Minibinder design against a bacterial arginine repressor

A glutamate stands out in this site on the arginine repressor, a charged side chain beside a helical stretch rich in isoleucine and methionine. The starting binder was a 70-residue minibinder with three helices, the first and third making most of the contacts. All structures and binding outcomes here were computed, not measured in the lab.

Target: MPNKILRQAKIKEIVSTQVVSSQEDLLEKLRAEGFEVTQATLSRDLHEMNIIRIPHGDGYKYILHQAENSQAIAQIIGMEIVNVLHNEHMIVVKTMPGRAQGVAVYFDRLSDSHILGTVAGDDTIFVVPDTVKNIPQIVERIREIMVR

Starting binder: SYEYNMNDLIEILEHIAMYIRFDPEAGGKLMAEIVEELEKAGEEASVNEKTEIVYQMMLEQIRRERERYQ

This is the structural model for those sequences.
Amino acid sequence: MPNKILRQAKIKEIVSTQVVSSQEDLLEKLRAEGFEVTQATLSRDLHEMNIIRIPHGDGYKYILHQAENSQAIAQIIGMEIVNVLHNEHMIVVKTMPGRAQGVAVYFDRLSDSHILGTVAGDDTIFVVPDTVKNIPQIVERIREIMVR
Amino acid sequence: SYEYNMNDLIEILEHIAMYIRFDPEAGGKLMAEIVEELEKAGEEASVNEKTEIVYQMMLEQIRRERERYQ
């Protein structure tokens, strides 16, 4: 794996899972993970990744601007989903063998999805709605992903 | 739209990495082929070009798998 891609994958992980308030904070966290990087390199990485600084409390935080609606990953996900089923309480998504884990991660990242959480095996995902009243909207959204 | 950023590339690679856990042989082979193609493209290839390469390789693998299961 090229070193730049590995570094930027770690930047994505940190920004997505932690509150990062400055480039110095991010640089320290990268160095703690074993990456030797300058501020100049980090600033270029943030620009390339479309990581932006937004107000947060009395300061700032860094976020990925486009993380939940990647055009490329959405098309891949749509091809890996085989079927969407539901009863009155739960949504069950069937995938190609081995694809359920990746599909579930995609679902967990959707904004305004009404998905409380997911559990994935090898080819099956249980999708937990925030409320059973939203099951139809969730199913429709997943089926729209399948068509693309 | 065909304008990808680095996040698109990373997401596809992370997705492949999850599949490797299920099928190390098939997933590992795909990842090795992707790394080889990215190396051929070189450091001067844009993020958009690299992402397109990886995206198309992933789509082709999925199409082959779907045909085998149908």

Each candidate changed the binder and was compared with the baseline, the best design up to that point.

1. Versus the baseline, Asp8→Met was predicted to be the weaker binder. Asp8, in the first helix, had hydrogen-bonded to the target's Ser70. Methionine rested against target Ala72 instead, and that nonpolar contact apparently did not make up for the lost bond.

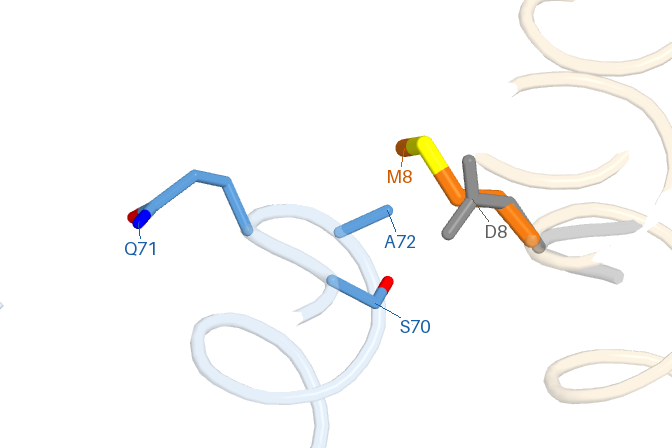
Asp8→Met near target Ser70, Gln71 and Ala72, with the old side chain gray, the new one orange and target residues blue. Each close-up shows one of several predicted models, with close polar atoms joined by dashes; the text goes by what most predictions agree on, which may be fewer bonds.

2. Asp8→Glu left predicted binding about where it was. The longer acid kept the bond to target Ser70 and also reached the backbone of Gln71. Together with the methionine result, this suggested that a hydrogen-bond acceptor mattered more here than exact length. Asp8 stayed.

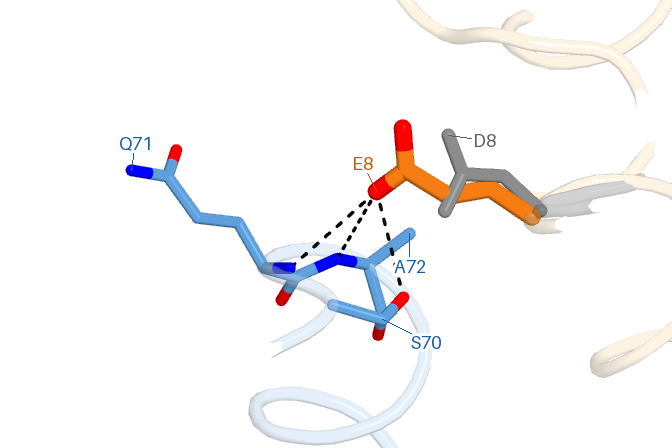
Asp8→Glu beside target Ser70, Gln71 and Ala72.

3. With Glu11→Leu/Arg66→Leu, the modelled hold on the target was neither firmer nor looser. Position 11 traded a hydrogen bond to target Ser70 for nonpolar contact with Ala67 and Ile73. In the third helix, position 66 lost its bond to the backbone of target Met79 but still touched Met96. New packing may have offset the lost bonds. Neither change was kept.

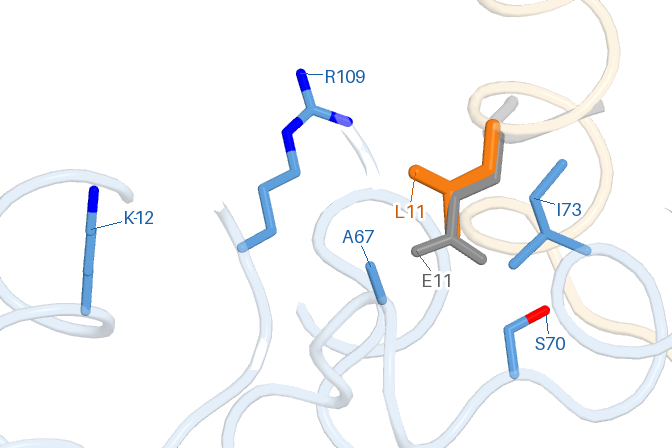
Glu11→Leu among target Lys12, Ala67, Ser70, Ile73 and Arg109.

4. For Met18→Ile/Tyr19→Trp, predicted binding improved. Isoleucine kept methionine's contacts with target Gly102 and Val105 and added Gln101, while tryptophan lay against target Gly98 and Arg99, as tyrosine had. Glycines leave backbone exposed, which a broad ring or a compact branched side chain may cover well. The two effects could not be separated, and the pair entered the baseline.

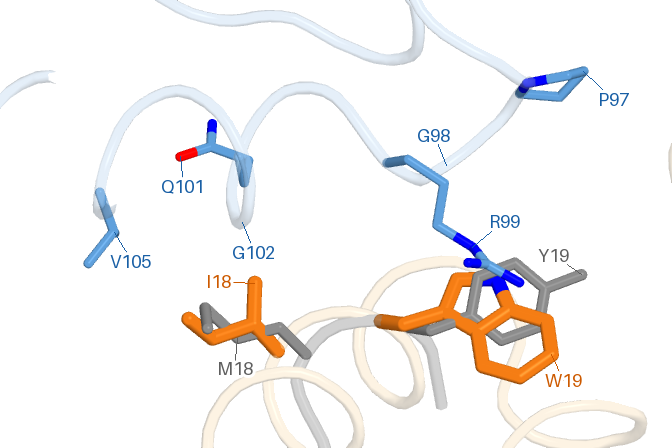
Met18→Ile/Tyr19→Trp with target Pro97, Gly98, Arg99, Gln101, Gly102 and Val105.

5. Tyr55→Leu was probably a stronger binder than that baseline. Leucine, in the third helix, kept the contacts with target Ala72 and Ile76 but gave up tyrosine's hydrogen bond to Gln75. The binder's Tyr4 took over that bond, Leu59 also met Gln75, and Asn7 regained a bond to the backbone of target Met49. The smaller side chain may have let its neighbours settle closer. The change was carried forward.

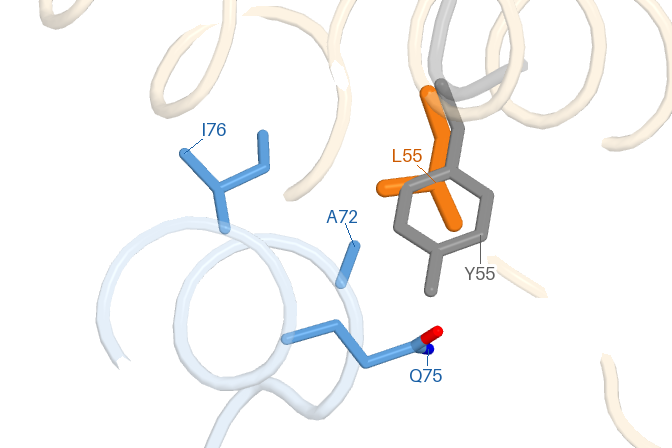
Tyr55→Leu against target Ala72, Gln75 and Ile76.

6. Ile12→Arg/Leu38→Phe greatly impaired predicted binding. The binder's Ile12 had sat against target Ala72 and Ile76, while Leu38, in the second helix, only grazed target Ile5. The variant could not be placed on the target with confidence, so its contacts were unknown. A charge on that nonpolar patch was a plausible cause, though the phenylalanine may have contributed.

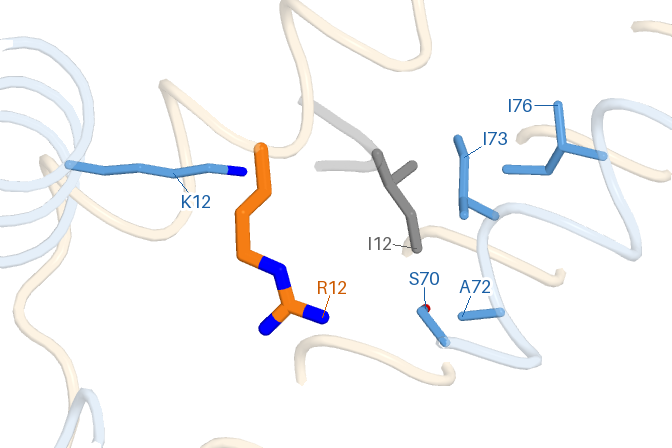
Ile12→Arg laid onto the earlier design's pose, near target Lys12, Ser70, Ala72, Ile73 and Ile76.

7. Judged against the baseline, Glu11→Asp had about the same predicted grip. The shorter acid left target Ser70 and Ile73, forming salt bridges with target Lys12 and Arg109 and a hydrogen bond to Gln66. With several polar partners in reach, one set seemed to substitute for another. Glu11 was retained.

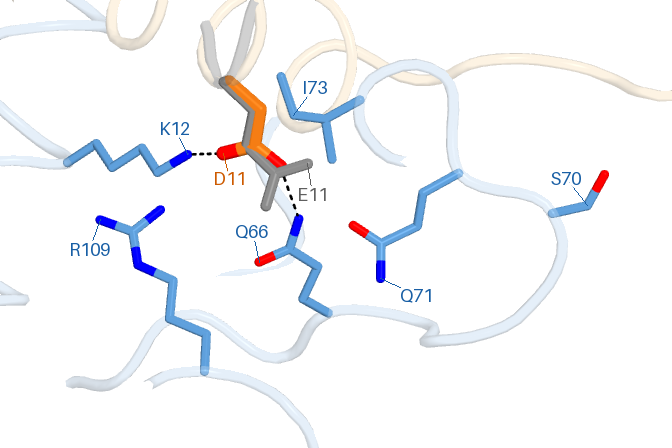
Glu11→Asp among target Lys12, Gln66, Ser70, Gln71, Ile73 and Arg109.

8. For Ile12→Lys, computed binding deteriorated sharply. Where isoleucine had fitted against target Ala72 and Ile76, lysine only brushed Ala72 and Ile73. The hydrogen bonds from binder Tyr4 to target Gln75 and from binder Asp8 to target Ser70 also disappeared. This change came alone, supporting the idea that the patch suited a nonpolar side chain and not a positive charge.

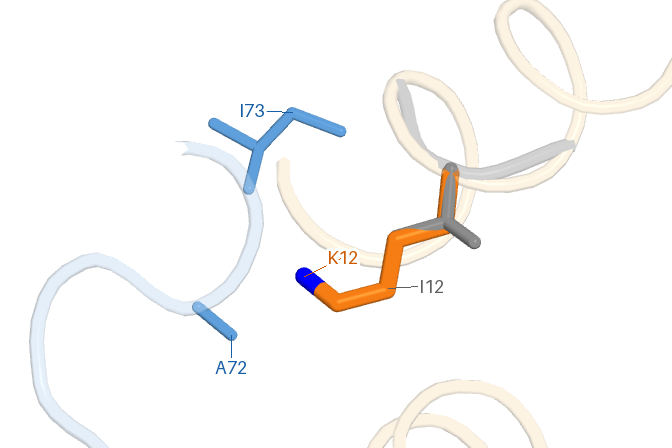
Ile12→Lys near target Ala72 and Ile73, with the old binder laid onto the new pose.

9. Glu11→Val/Arg63→Phe was predicted to bind far more weakly than the baseline. Valine exchanged the bond to target Ser70 for contact with Ala67 and Ile73, much as leucine had without a net penalty. Phenylalanine hardly reached target Met79, which Arg63 had lain against. That loss or valine's poor fit to a helix could have been responsible, but the contacts did not settle it.

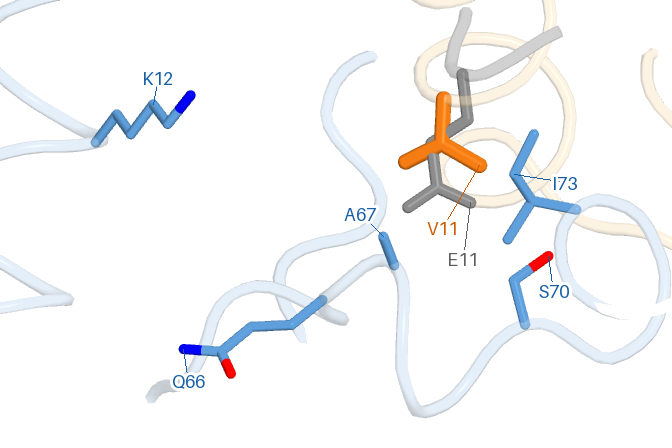
Glu11→Val near target Lys12, Gln66, Ala67, Ser70 and Ile73.

10. Ile12→Phe/Leu55→Val caused a large drop in predicted binding. Phenylalanine still touched target Ala72 and Ile76 and added Ile73, but valine lost Ala72 and only skimmed Gln75 and Ile76. The ring may have been too bulky, the valine too short, or both. Being nonpolar was evidently not enough for this pair.

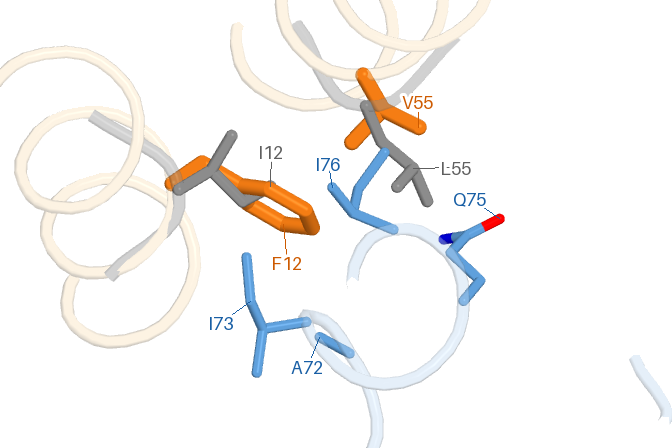
Ile12→Phe/Leu55→Val facing target Ala72, Ile73, Gln75 and Ile76.

11. Tyr69→Phe left the modelled hold essentially unchanged. Without its hydroxyl, the ring near the binder's C-terminus kept target Pro97 but lost Val82 and Met96. Those contacts at the edge of the interface seemed to contribute little. The baseline kept tyrosine.

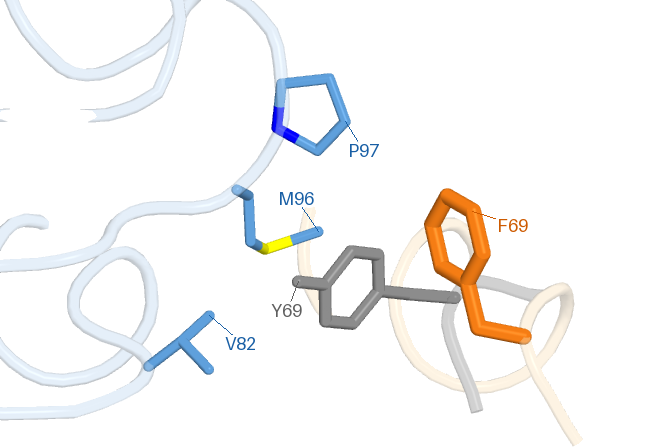
Tyr69→Phe beside target Val82, Met96 and Pro97.

12. For Leu59→Asp/Ile62→Phe, predicted binding fell steeply. Leu59 had covered target Gln75, Ile76 and Met79, whereas aspartate made only glancing contact with Met79. Phenylalanine kept Ile62's contacts with target Ile76, Met79 and Glu80 and added Arg99. A short acid on a largely hydrophobic surface was the likelier problem, although crowding by the ring was not excluded.

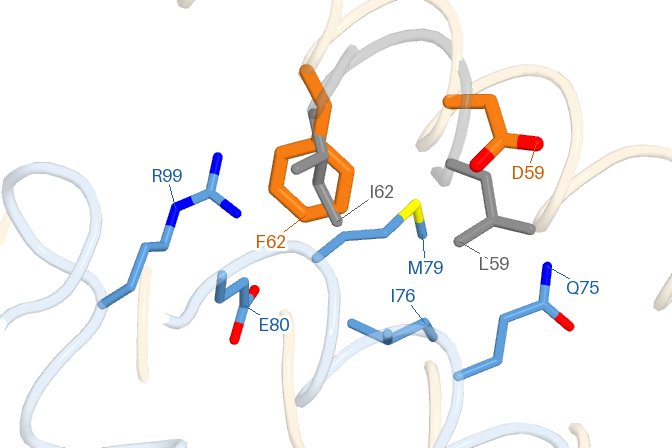
Leu59→Asp/Ile62→Phe along target Gln75, Ile76, Met79, Glu80 and Arg99.

13. Versus the baseline, Leu9→Ala/Glu14→Val was probably a much weaker binder. Leu9 had touched target Ile5, and Glu14 had formed salt bridges with target Lys12 and Arg109. Neither replacement kept a stable contact. The first helix thus lost packing and charge pairing together, and either loss could have mattered.

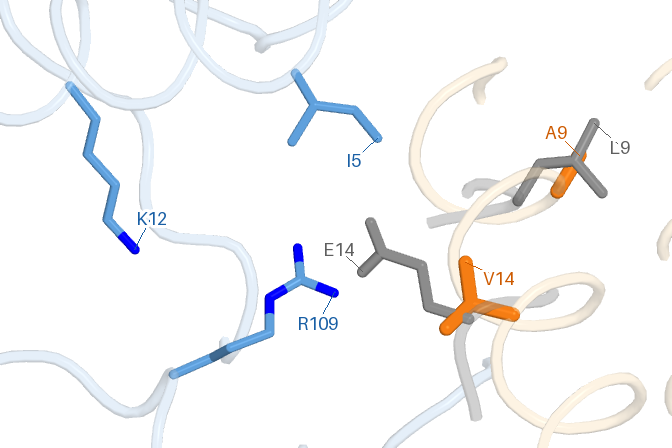
Leu9→Ala/Glu14→Val opposite target Ile5, Lys12 and Arg109.

14. His15→Phe/Leu59→Phe severely impaired modelled binding. The binder's His15 had nestled against target Ile73 and Gly102 and hydrogen-bonded to Glu80, the glutamate beside the hydrophobic stretch. Phenylalanine could not make that bond and lay against target Ile76 and Ile77 instead. Phe59 kept leucine's partners, which pointed toward position 15 without ruling out excess bulk at 59.

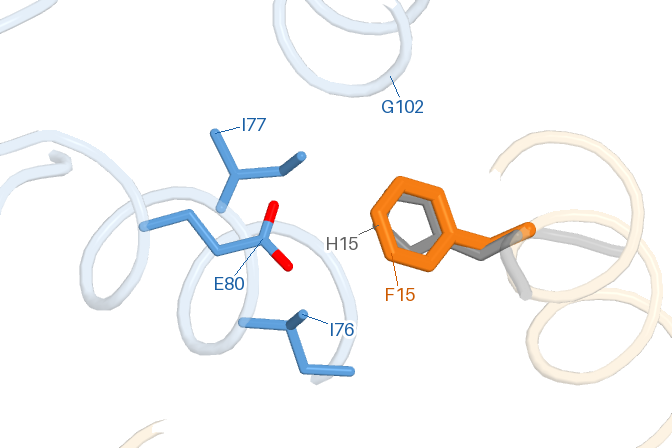
His15→Phe near target Ile76, Ile77, Glu80 and Gly102, with the old binder laid onto the new pose.

15. With His15→Phe/Val35→Thr, the predicted hold was far looser than the baseline's. Threonine, in the second helix, preserved valine's contact with target Met1. Phenylalanine met target Ile73, Ile77, Val105 and Tyr106, but again left Glu80 without its histidine partner. Broader nonpolar contact apparently did not replace that bond.

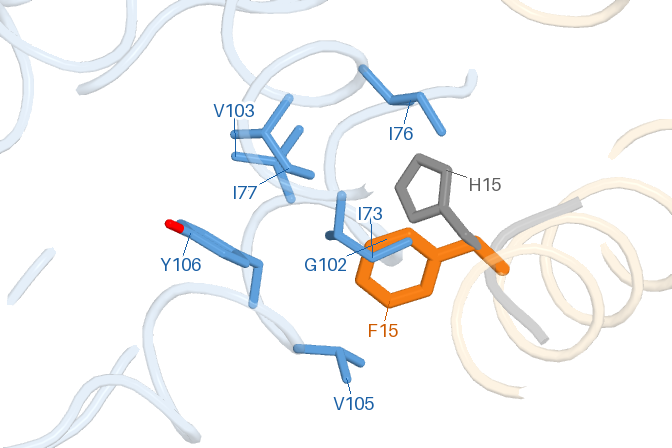
His15→Phe among target Ile73, Ile76, Ile77, Gly102, Val103, Val105 and Tyr106.

16. For His15→Ile/Val35→Gln, computed binding deteriorated badly. Isoleucine touched only target Gly102, while glutamine stayed against target Met1 and gained a bond to its backbone. His15 was never changed alone, but every candidate that replaced it lost the Glu80 bond and fared much worse, suggesting that the target's acid needed a hydrogen-bond donor there.

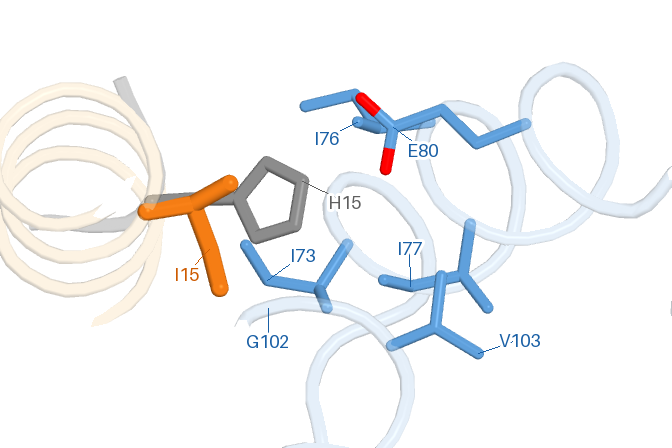
His15→Ile near target Ile73, Ile76, Ile77, Glu80, Gly102 and Val103.

The best design overall was candidate 5, carrying Met18→Ile/Tyr19→Trp/Tyr55→Leu. It was predicted to bind far better than the starting design, with a confidently modelled interface.

Final binder: SYEYNMNDLIEILEHIAIWIRFDPEAGGKLMAEIVEELEKAGEEASVNEKTEIVLQMMLEQIRRERERYQ

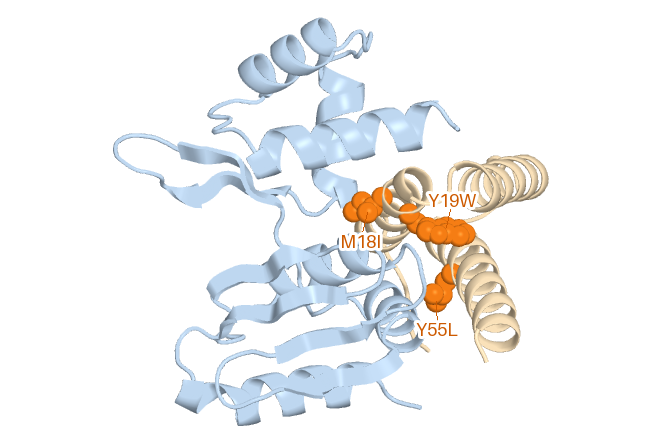
The final complex, with the target pale blue, the binder pale orange and side chains that differ from the start as orange spheres.

Overall, the predictions favored medium-sized aliphatic side chains at binder positions 12, 55, 59 and 62, covering the target's Ala72, Ile76 and Met79. Next to these, they favored His15 bonded to target Glu80, and Ile18 with Trp19 over the target surface around Gly98 and Gly102. On the flanks, they favored an acid at binder position 8 for target Ser70 and, less certainly, Leu9 on target Ile5 and Glu14 paired with target Lys12 and Arg109. Binder positions 11, 66 and 69 tolerated some substitutions.

The clearest thing to avoid was a positive charge at binder position 12. Judging from paired changes, the predictions also disfavored a nonpolar replacement for His15, an acid at 59, valine at 55, and phenylalanine at 12, 59, 62 or 63.